User: What chemical problem does a transposase pose when its helices mix charged and hydrophobic side chains?

The target sequence is: MLVIDEVYHHTALQISSSELLYLIQQLKVKKENEIETLKHKIEQFKQKKRAEEVAYQSLSTVRKWFAGRPASHHQAVEYMVQVKERFRKMEQIRRRIRELDRIAERIKHLDSIERDEIELTPETIREIRQLGETEDV

The starting antibody Fv, numbered sequentially along each chain, is: VH: QVQLQHSGGGLEQPGGSLRISCAASGFIFDDHADSWVRQAPGKGLQWVSTISGGDGTTHYADSVRGRFTVSRDTSKNMVYLQMNSLRVEDTALYYCVKLEVDDFFWGQGTLVTVSS VL: DIQMTQSPATLSVSPGETVTLSCRASQSVYKELAWYRHKAGQAPMILVSGASKRKSGAPARFSGSGYGTEFTLTITSLQSEDFAVYYCLQYDELPWTFGQGTKVEVK

Co-folded model of the target and the binder:
């Protein structure tokens, strides 16, 4: 199967349909692992904040006064970085996984009608090449 | 302790209106998506509506679109479902649900009955 | 809408047995799948989410697995409280959709 760069219209790769499907599947696994890492970091942040709240609430009224807490602006910035941006990145990765699924379906369809050319984005071609370089490790 | 407490509910006639609500407590940050899910007698669960945590975009099941309005007051940790033009088929136990990544939090539900 | 199909509809078993429940989605929901137990008069109890993440409060005898369109819930050493109806729920996209349920009942 000839992989054509969708932007520059040249042959970027020559690879069997079965090998290309395998690499697409491995890209999906890598991206699912990225989502799980992001989920874990969000969960850790929320666990940390719950633990801090429990400890604060266990203080006497006077000790609560002197313990100090981050200003509300700092808490909002920390929440945006630790939660909202990670959730946004997870959503971007999910869209990318859906795109990889569509690419896999296109490969199967083209193979079933004995067509040997597929157009892919430069980003997808780059990711396939990078994955091929590190596949065994 | 995370809790979701329902209020509202009761009996209405077809064409009537009712507002149900859910009070959240024990959440450190209130920027979650809030959903309503219902169970009609003898039926399974059905998703009703969601208000997104980020921009507050609302989503509705086809069966309630144009009749129900989901809203929230983040300063009070309240989520609301305004139900207008009620129909007999809206009779169900209504649950509020918060989803935080993969963590689900359910209320105990409030009964809405629509009959003549 | 994503259709969720559970099997079997009913499962008659004895305490102490190991059972496996199945859930199939009409399109990929990736890992965005939850299993819950629902007893009449109680709020639903989430046992597993993210396909395989057992929730705190769910007994260790519950485990989930799957990805994409095929998912399973396994209950090892079934206890008396485990005789209930079990549902799968996809939360990958709106509308959230629910399986029709599997009733686990005493033989």
């Amino acid at each position: 199967m000839l992989v054509i760069d969708e932007v520059y219209h040249h042959t970027a790769l020559q690879i069997s349909s079965s090998e290309l499907l395998y690499l697409i599947q491995q890209l999906k696994v890598k991206k699912e692992n990225e989502i799980e890492t992001l989920k874990h970091k969000i969960e850790q942040f929320k666990q940390k904040k719950r633990a801090e709240e429990v400890a604060y609430q266990s203080l006497s009224t006077v000790r609560k006064w002197f313990a100090g807490r981050p200003a509300s602006h700092h808490q909002a910035v920390e929440y945006m970085v630790q939660v909202k941006e990670r959730f946004r990145k997870m959503e971007q990765i999910r869209r990318r996984i859906r795109e990889l699924d569509r690419i896999a379906e296109r490969i199967k369809h083209l193979d079933s009608i004995e067509r040997d050319e597929i157009e892919l984005t430069p980003e997808t071609i780059r990711e396939i090449r990078q994955l091929g370089e590190t596949e065994d490790v | 302790q995370v809790q979701l407490q329902h209020s509202g509910g009761g009996l209405e006639q077809p064409g009537g209106s009712l507002r149900i609500s859910c009070a959240a407590s024990g959440f450190i940050f209130d920027d979650h998506a809030d959903s309503w899910v219902r169970q009609a007698p003898g039926k399974g669960l059905q998703w009703v509506s969601t208000i997104s945590g980020g921009d507050g975009t609302t989503h509705y099941a086809d069966s309630v679109r144009g009749r129900f309005t989901v809203s929230r007051d983040t300063s009070k940790n309240m989520v609301y479902l305004q139900m207008n033009s009620l129909r007999v088929e809206d009779t169900a136990l209504y649950y509020c649900v918060k989803l935080e990544v993969d963590d689900f939090f359910w209320g105990q539900g409030t009964l809405v009955t629509v009959s003549s | 809408d994503i259709q969720m199909t559970q099997s079997p509809a009913t499962l008659s078993v004895s305490p102490g047995e190991t059972v496996t429940l199945s859930c199939r989605a009409s399109q990929s929901v990736y890992k965005e799948l939850a299993w819950y137990r629902h007893k009449a008069g109680q709020a639903p109890m989430i046992l597993v989410s993210g396909a395989s993440k057992r929730k705190s409060g769910a007994p260790a005898r519950f485990s989930g697995s799957g990805y994409g369109t095929e998912f399973t819930l396994t209950i090892t050493s079934l206890q008396s409280e485990d005789f209930a109806v079990y549902y799968c729920l996809q939360y990958d996209e709106l509308p959230w959709t629910f399986g029709q349920g599997t009733k686990v009942e005493v033989k």

Advisor: A binder must cover greasy surface without leaving buried charges unpaired. All structures and outcomes here are computed, not measured. Each design is built on and compared with the reference, the best so far.

User: After heavy-chain V101P, does binding go down?

Advisor: Yes, predicted binding falls sharply. In CDR-H3, valine rests against target K39 and I42. Proline yields no reliable pose, perhaps because it constrains the loop's backbone.

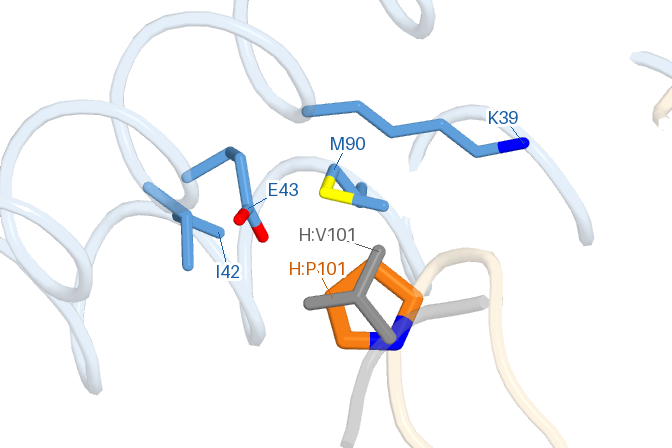
Heavy-chain V101P near target K39 and I42, with the old side chain gray, the new orange and target residues blue. Each close-up shows one of several predicted models, with close polar atoms joined by dashes; the text counts only contacts that most of the models share.

User: Does heavy-chain F29W/D102Y help or hurt?

Advisor: It is predicted to hurt badly. F29, in CDR-H1, contacts target F45, K49 and Y79, while D102 forms a salt bridge with target K39. The model cannot place this design confidently, and either replacement could contribute.

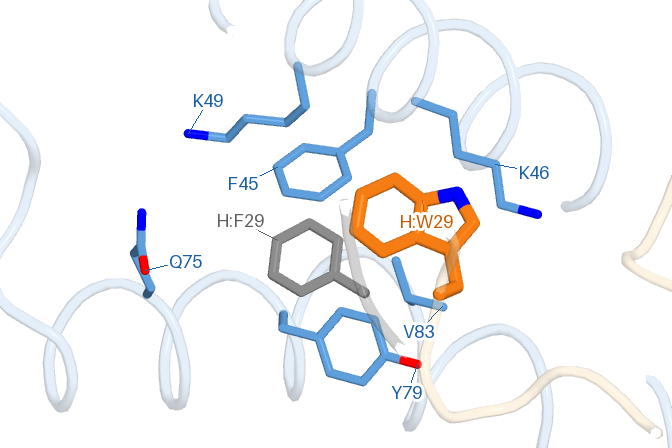
Heavy-chain F29W near target F45, K49 and Y79.

User: Would it bind better or worse with heavy-chain D102K and light-chain Y30P?

Advisor: Much worse, the model suggests, with no dependable pose. Lysine could repel target K39. Proline removes a CDR-L1 tyrosine that lies against target I97 and R98 and hydrogen-bonds to D101.

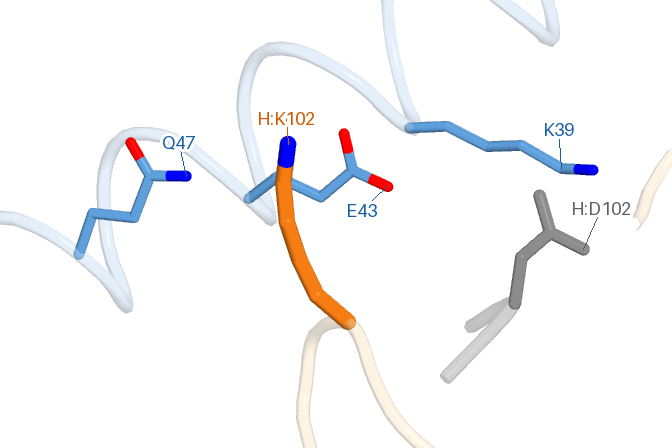
Heavy-chain D102K, overlaid on the earlier pose, near target K39 and E43.

User: Does binding drop with heavy-chain D102Y alone?

Advisor: Yes, predicted binding drops, and the pose is uncertain. Tyrosine cannot replace the charge pairing with target K39. The milder loss suggests F29W adds harm in the earlier pair.

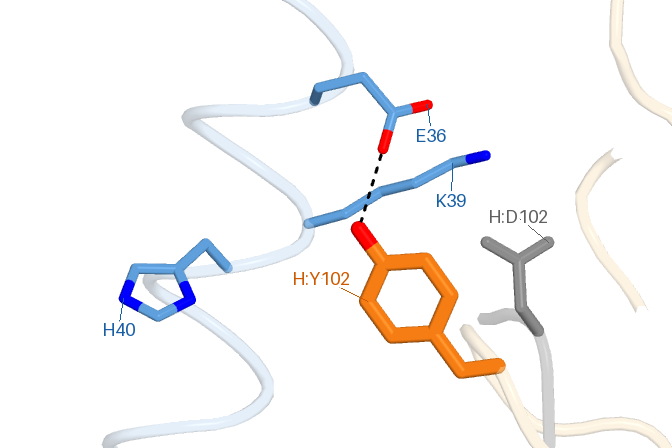
Heavy-chain D102Y near target E36, K39 and H40.

User: Is light-chain Y30N a help or a hindrance?

Advisor: A predicted hindrance. Asparagine only grazes target I97, losing the R98 contact and D101 hydrogen bond. It probably lacks the ring's reach and surface.

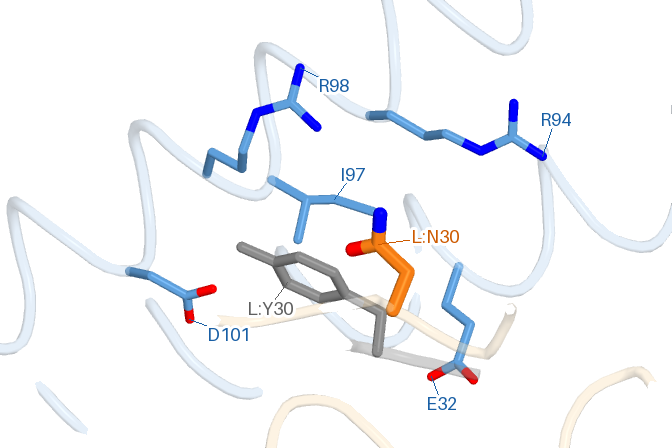
Light-chain Y30N near target I97, R98 and D101.

User: Better or worse with heavy-chain D31L/E100T?

Advisor: Far worse in prediction, without a trustworthy pose. D31 normally touches target Y79, and E100 pairs with target K46 and R50. Neither new side chain can form salt bridges, but their effects are inseparable.

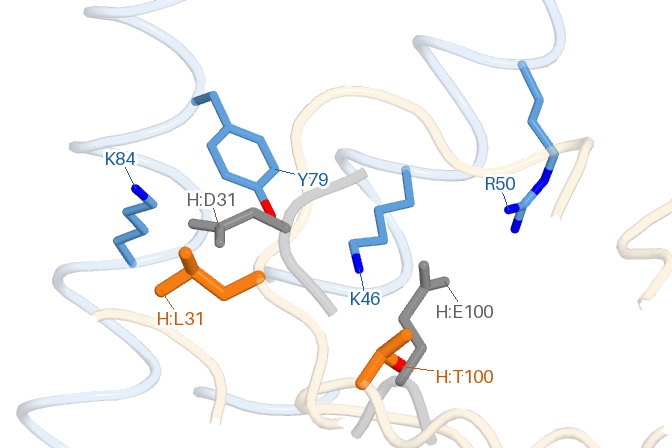
Heavy-chain D31L/E100T, overlaid on the earlier pose, near target K46, R50 and Y79.

User: Does heavy-chain H32L lower binding?

Advisor: No, predicted binding rises, and this becomes the reference. Histidine brushes target K46 and leucine only brushes target F87, so the gain may come from the shifted pose. Heavy-chain F29 and V101 gain hydrophobic contacts with target V83 and F87 respectively, although heavy-chain E100 loses its bridge to target R50.

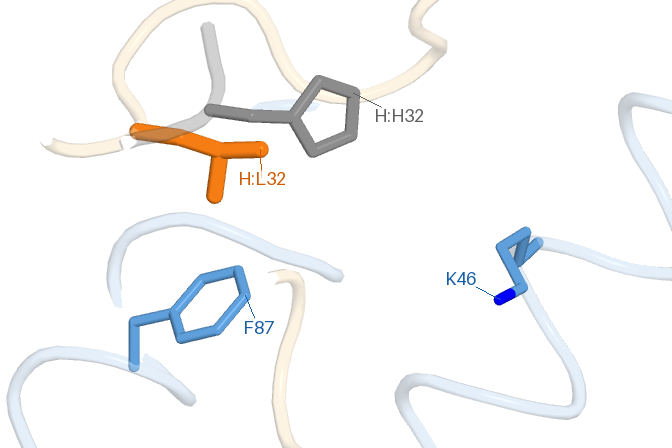
Heavy-chain H32L near target K46 and F87.

User: Does light-chain D92Y help or hurt?

Advisor: It hurts, by prediction. This CDR-L3 aspartate now bridges to target R94 and R98. The pose moves and tyrosine only skims target I97, R98 and D101, apparently giving up charge pairs for little packing.

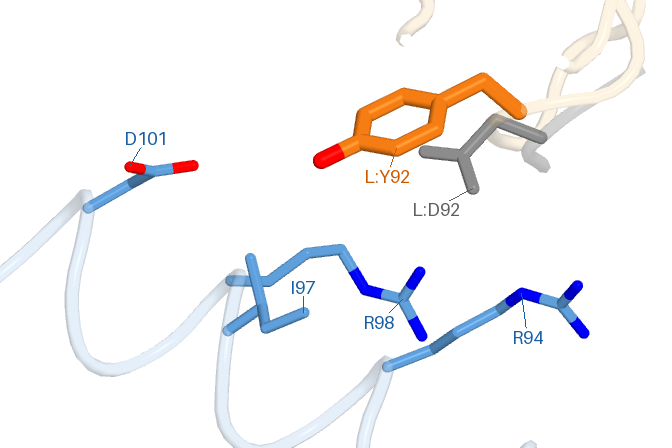
Light-chain D92Y near target R94, I97, R98 and D101.

User: Would heavy-chain D103E with light-chain K53S/D92E bind better or worse?

Advisor: Worse, the model says. Heavy-chain E103 loses the bridge to target K46 but stays near the like-charged E43. Light-chain S53 removes a positive charge beside target K39, while light-chain E92 keeps target R98 but loses R94. Keeping a charge evidently need not keep its partners.

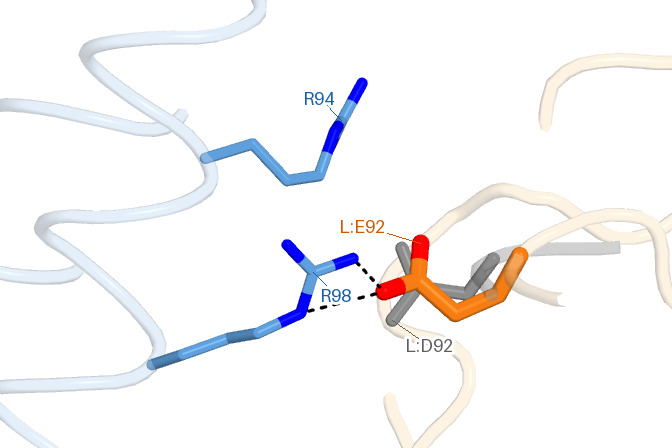
Light-chain D92E near target R94 and R98.

User: After heavy-chain G53I/G54L, does binding go down?

Advisor: No, it is predicted to rise, making this the reference. These CDR-H2 glycines have no stable target contact. Both new side chains cover target F87, and leucine also reaches R88, so together they probably bury more hydrophobic surface.

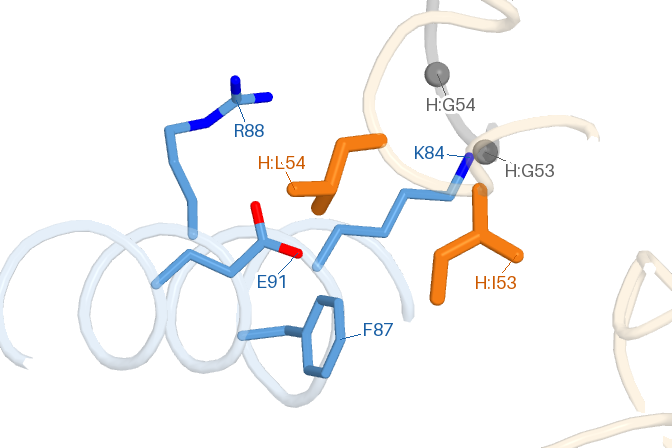
Heavy-chain G53I/G54L near target F87 and R88, with the old binder overlaid on the new pose.

User: Do heavy-chain D31V and light-chain K31N help or hurt?

Advisor: They hurt greatly in the model. Valine loses aspartate's hydrogen bond to target Y79. Asparagine bonds to target E36, which lysine hardly reaches, but the pose shifts and light-chain Y30 loses its own bond to that residue.

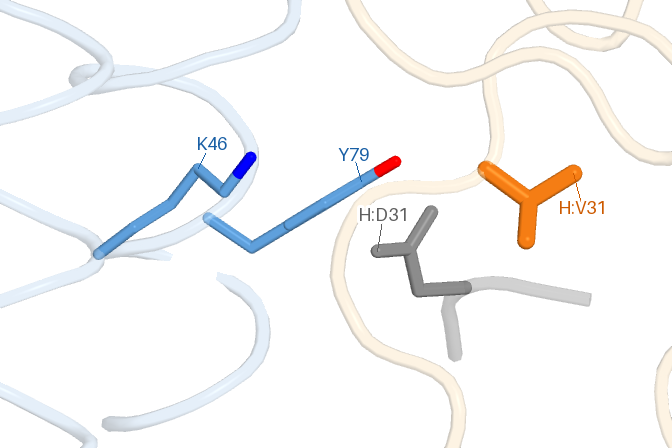
Heavy-chain D31V near target K46 and Y79.

User: Better or worse with heavy-chain D102Y and light-chain Y30W/E93Q?

Advisor: Predicted binding is far worse, with no credible pose. Heavy-chain D102 and light-chain E93 give up salt bridges to target K39 and R98. Tryptophan also replaces a tyrosine now bonded to target E36 and the E32 backbone.

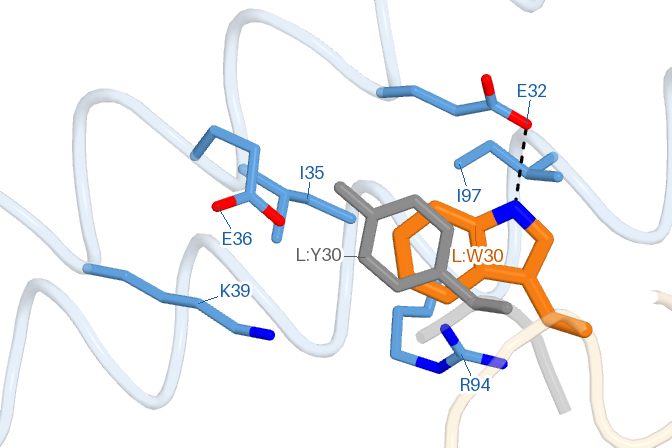
Light-chain Y30W near target E32, I35 and E36.

User: Does binding fall with heavy-chain D31K and light-chain K55A/W96F?

Advisor: Yes, steeply, the model predicts. Lysine loses the hydrogen bond to target Y79 and adds positive charge to a basic neighborhood. Neither light-chain position holds a target contact before or after, though indirect effects remain possible.

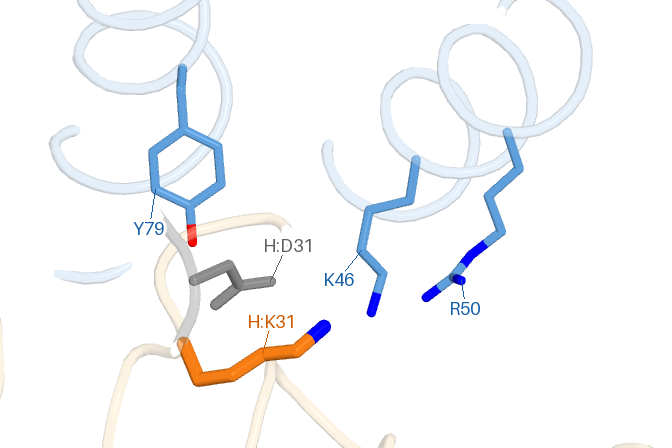
Heavy-chain D31K near target K46, R50 and Y79.

User: Does heavy-chain F29L/L54K with light-chain Y30F help or hurt?

Advisor: Neither, by prediction, so the reference stays. Heavy-chain L29 keeps target Y79 and gains V83 but loses F45, K49 and Q75, and heavy-chain K54 leaves target F87. Light-chain F30 trades hydrogen bonds for contacts with target I97 and R98. Gains in the shifted pose may offset the losses.

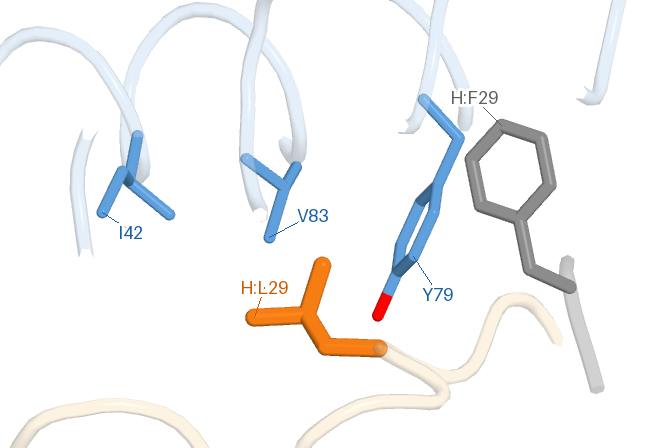
Heavy-chain F29L near target Y79 and V83, with the old binder overlaid on the new pose.

User: Would heavy-chain D102N with light-chain K53R be better or worse?

Advisor: Much worse, as modeled. Asparagine is aspartate's size but neutral, and the salt bridge to target K39 disappears. Arginine loses lysine's faint contact with the same residue. The lost negative charge is the likelier cause, consistent with the other replacements at heavy-chain 102.

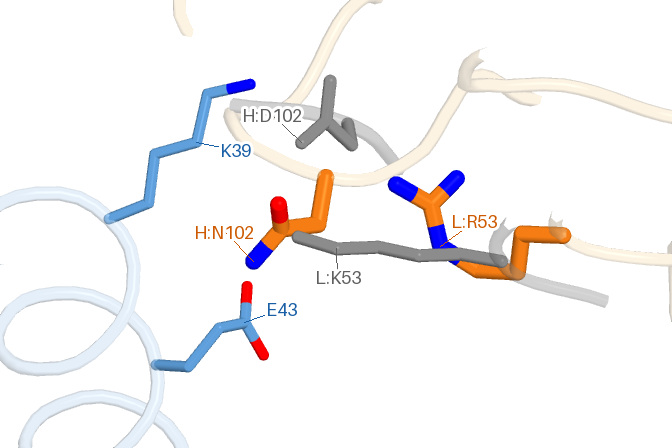
Heavy-chain D102N and light-chain K53R near target K39 and E43.

User: After heavy-chain L99S/E100F and light-chain D92W, does binding go down?

Advisor: No, predicted binding improves, and this becomes the reference. Heavy-chain 99 stays out of contact. Phenylalanine exchanges a salt bridge with target K46 for packing against I42, K46 and V83. Tryptophan gives up two bridges but spreads over target I35, R94, I97 and R98, keeping a backbone hydrogen bond to R98.

Broad packing may repay the lost charges, as the earlier tyrosine's glancing contact does not, but no single replacement can take the credit.

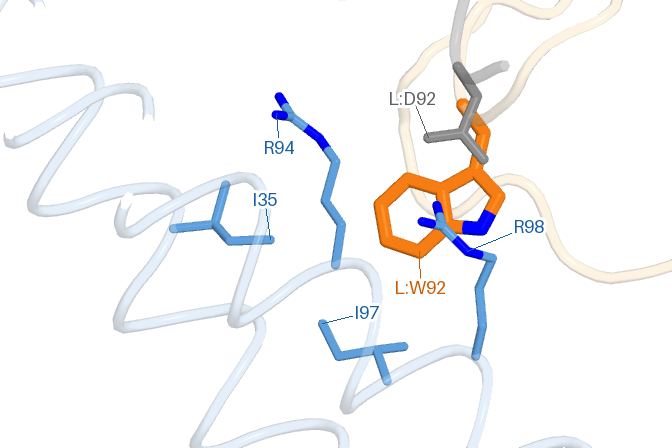
Light-chain D92W near target I35, R94, I97 and R98.

User: Does light-chain S28W help or hurt?

Advisor: Neither, since predicted binding is similar, and serine stays. Tryptophan swaps a hydrogen bond to target K28 for packing on K28, E32 and I97, while light-chain E93 loses packing on target R98. The exchanges may cancel.

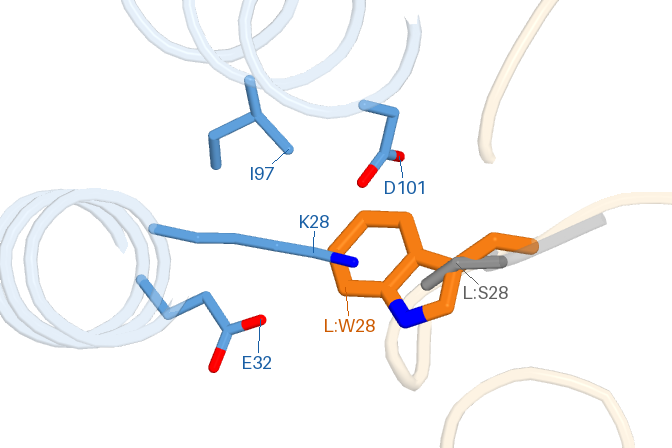
Light-chain S28W near target K28, E32 and I97.

User: Which design is best overall?

Advisor: The one carrying heavy-chain H32L/G53I/G54L/L99S/E100F and light-chain D92W. It is predicted to bind far better than the start, with a confidently modeled interface.

Its sequence is: VH: QVQLQHSGGGLEQPGGSLRISCAASGFIFDDLADSWVRQAPGKGLQWVSTISILDGTTHYADSVRGRFTVSRDTSKNMVYLQMNSLRVEDTALYYCVKSFVDDFFWGQGTLVTVSS VL: DIQMTQSPATLSVSPGETVTLSCRASQSVYKELAWYRHKAGQAPMILVSGASKRKSGAPARFSGSGYGTEFTLTITSLQSEDFAVYYCLQYWELPWTFGQGTKVEVK

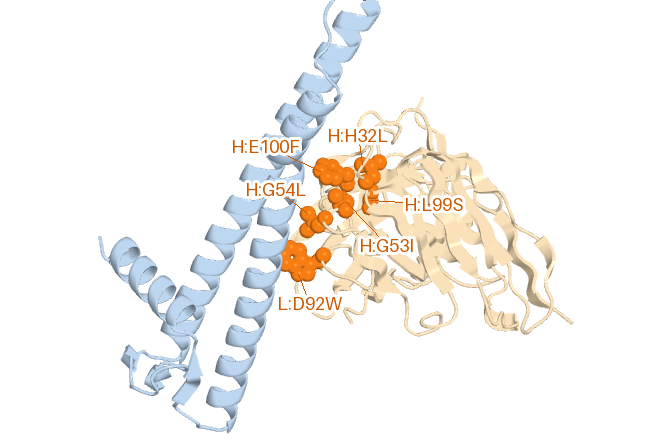
The final complex, with target pale blue, binder pale orange and changed side chains as orange spheres.

User: What does this target want from a binder?

Advisor: The predictions favor broad hydrophobic coverage with selected charge pairs. On the heavy-chain side, that means aliphatic residues at 53 and 54 over target F87, V101 between target K39 and F87, and rings at 29 and 100 against target F45, Y79, I42 and V83. Leucine at 32 seems to help indirectly. Aspartates are favored at 102, facing target K39, and at 31, beside target Y79 and K84.

On the light-chain side, they favor W92 across target I35, R94, I97 and R98, Y30 bonded to target E36, and acidic E32 and E93 paired with target K39, R94 and R98.

They argue against proline at heavy-chain 101, removing the negative charge at heavy-chain 102, a small polar residue at light-chain 30, and trading salt bridges for rings that make only glancing contact.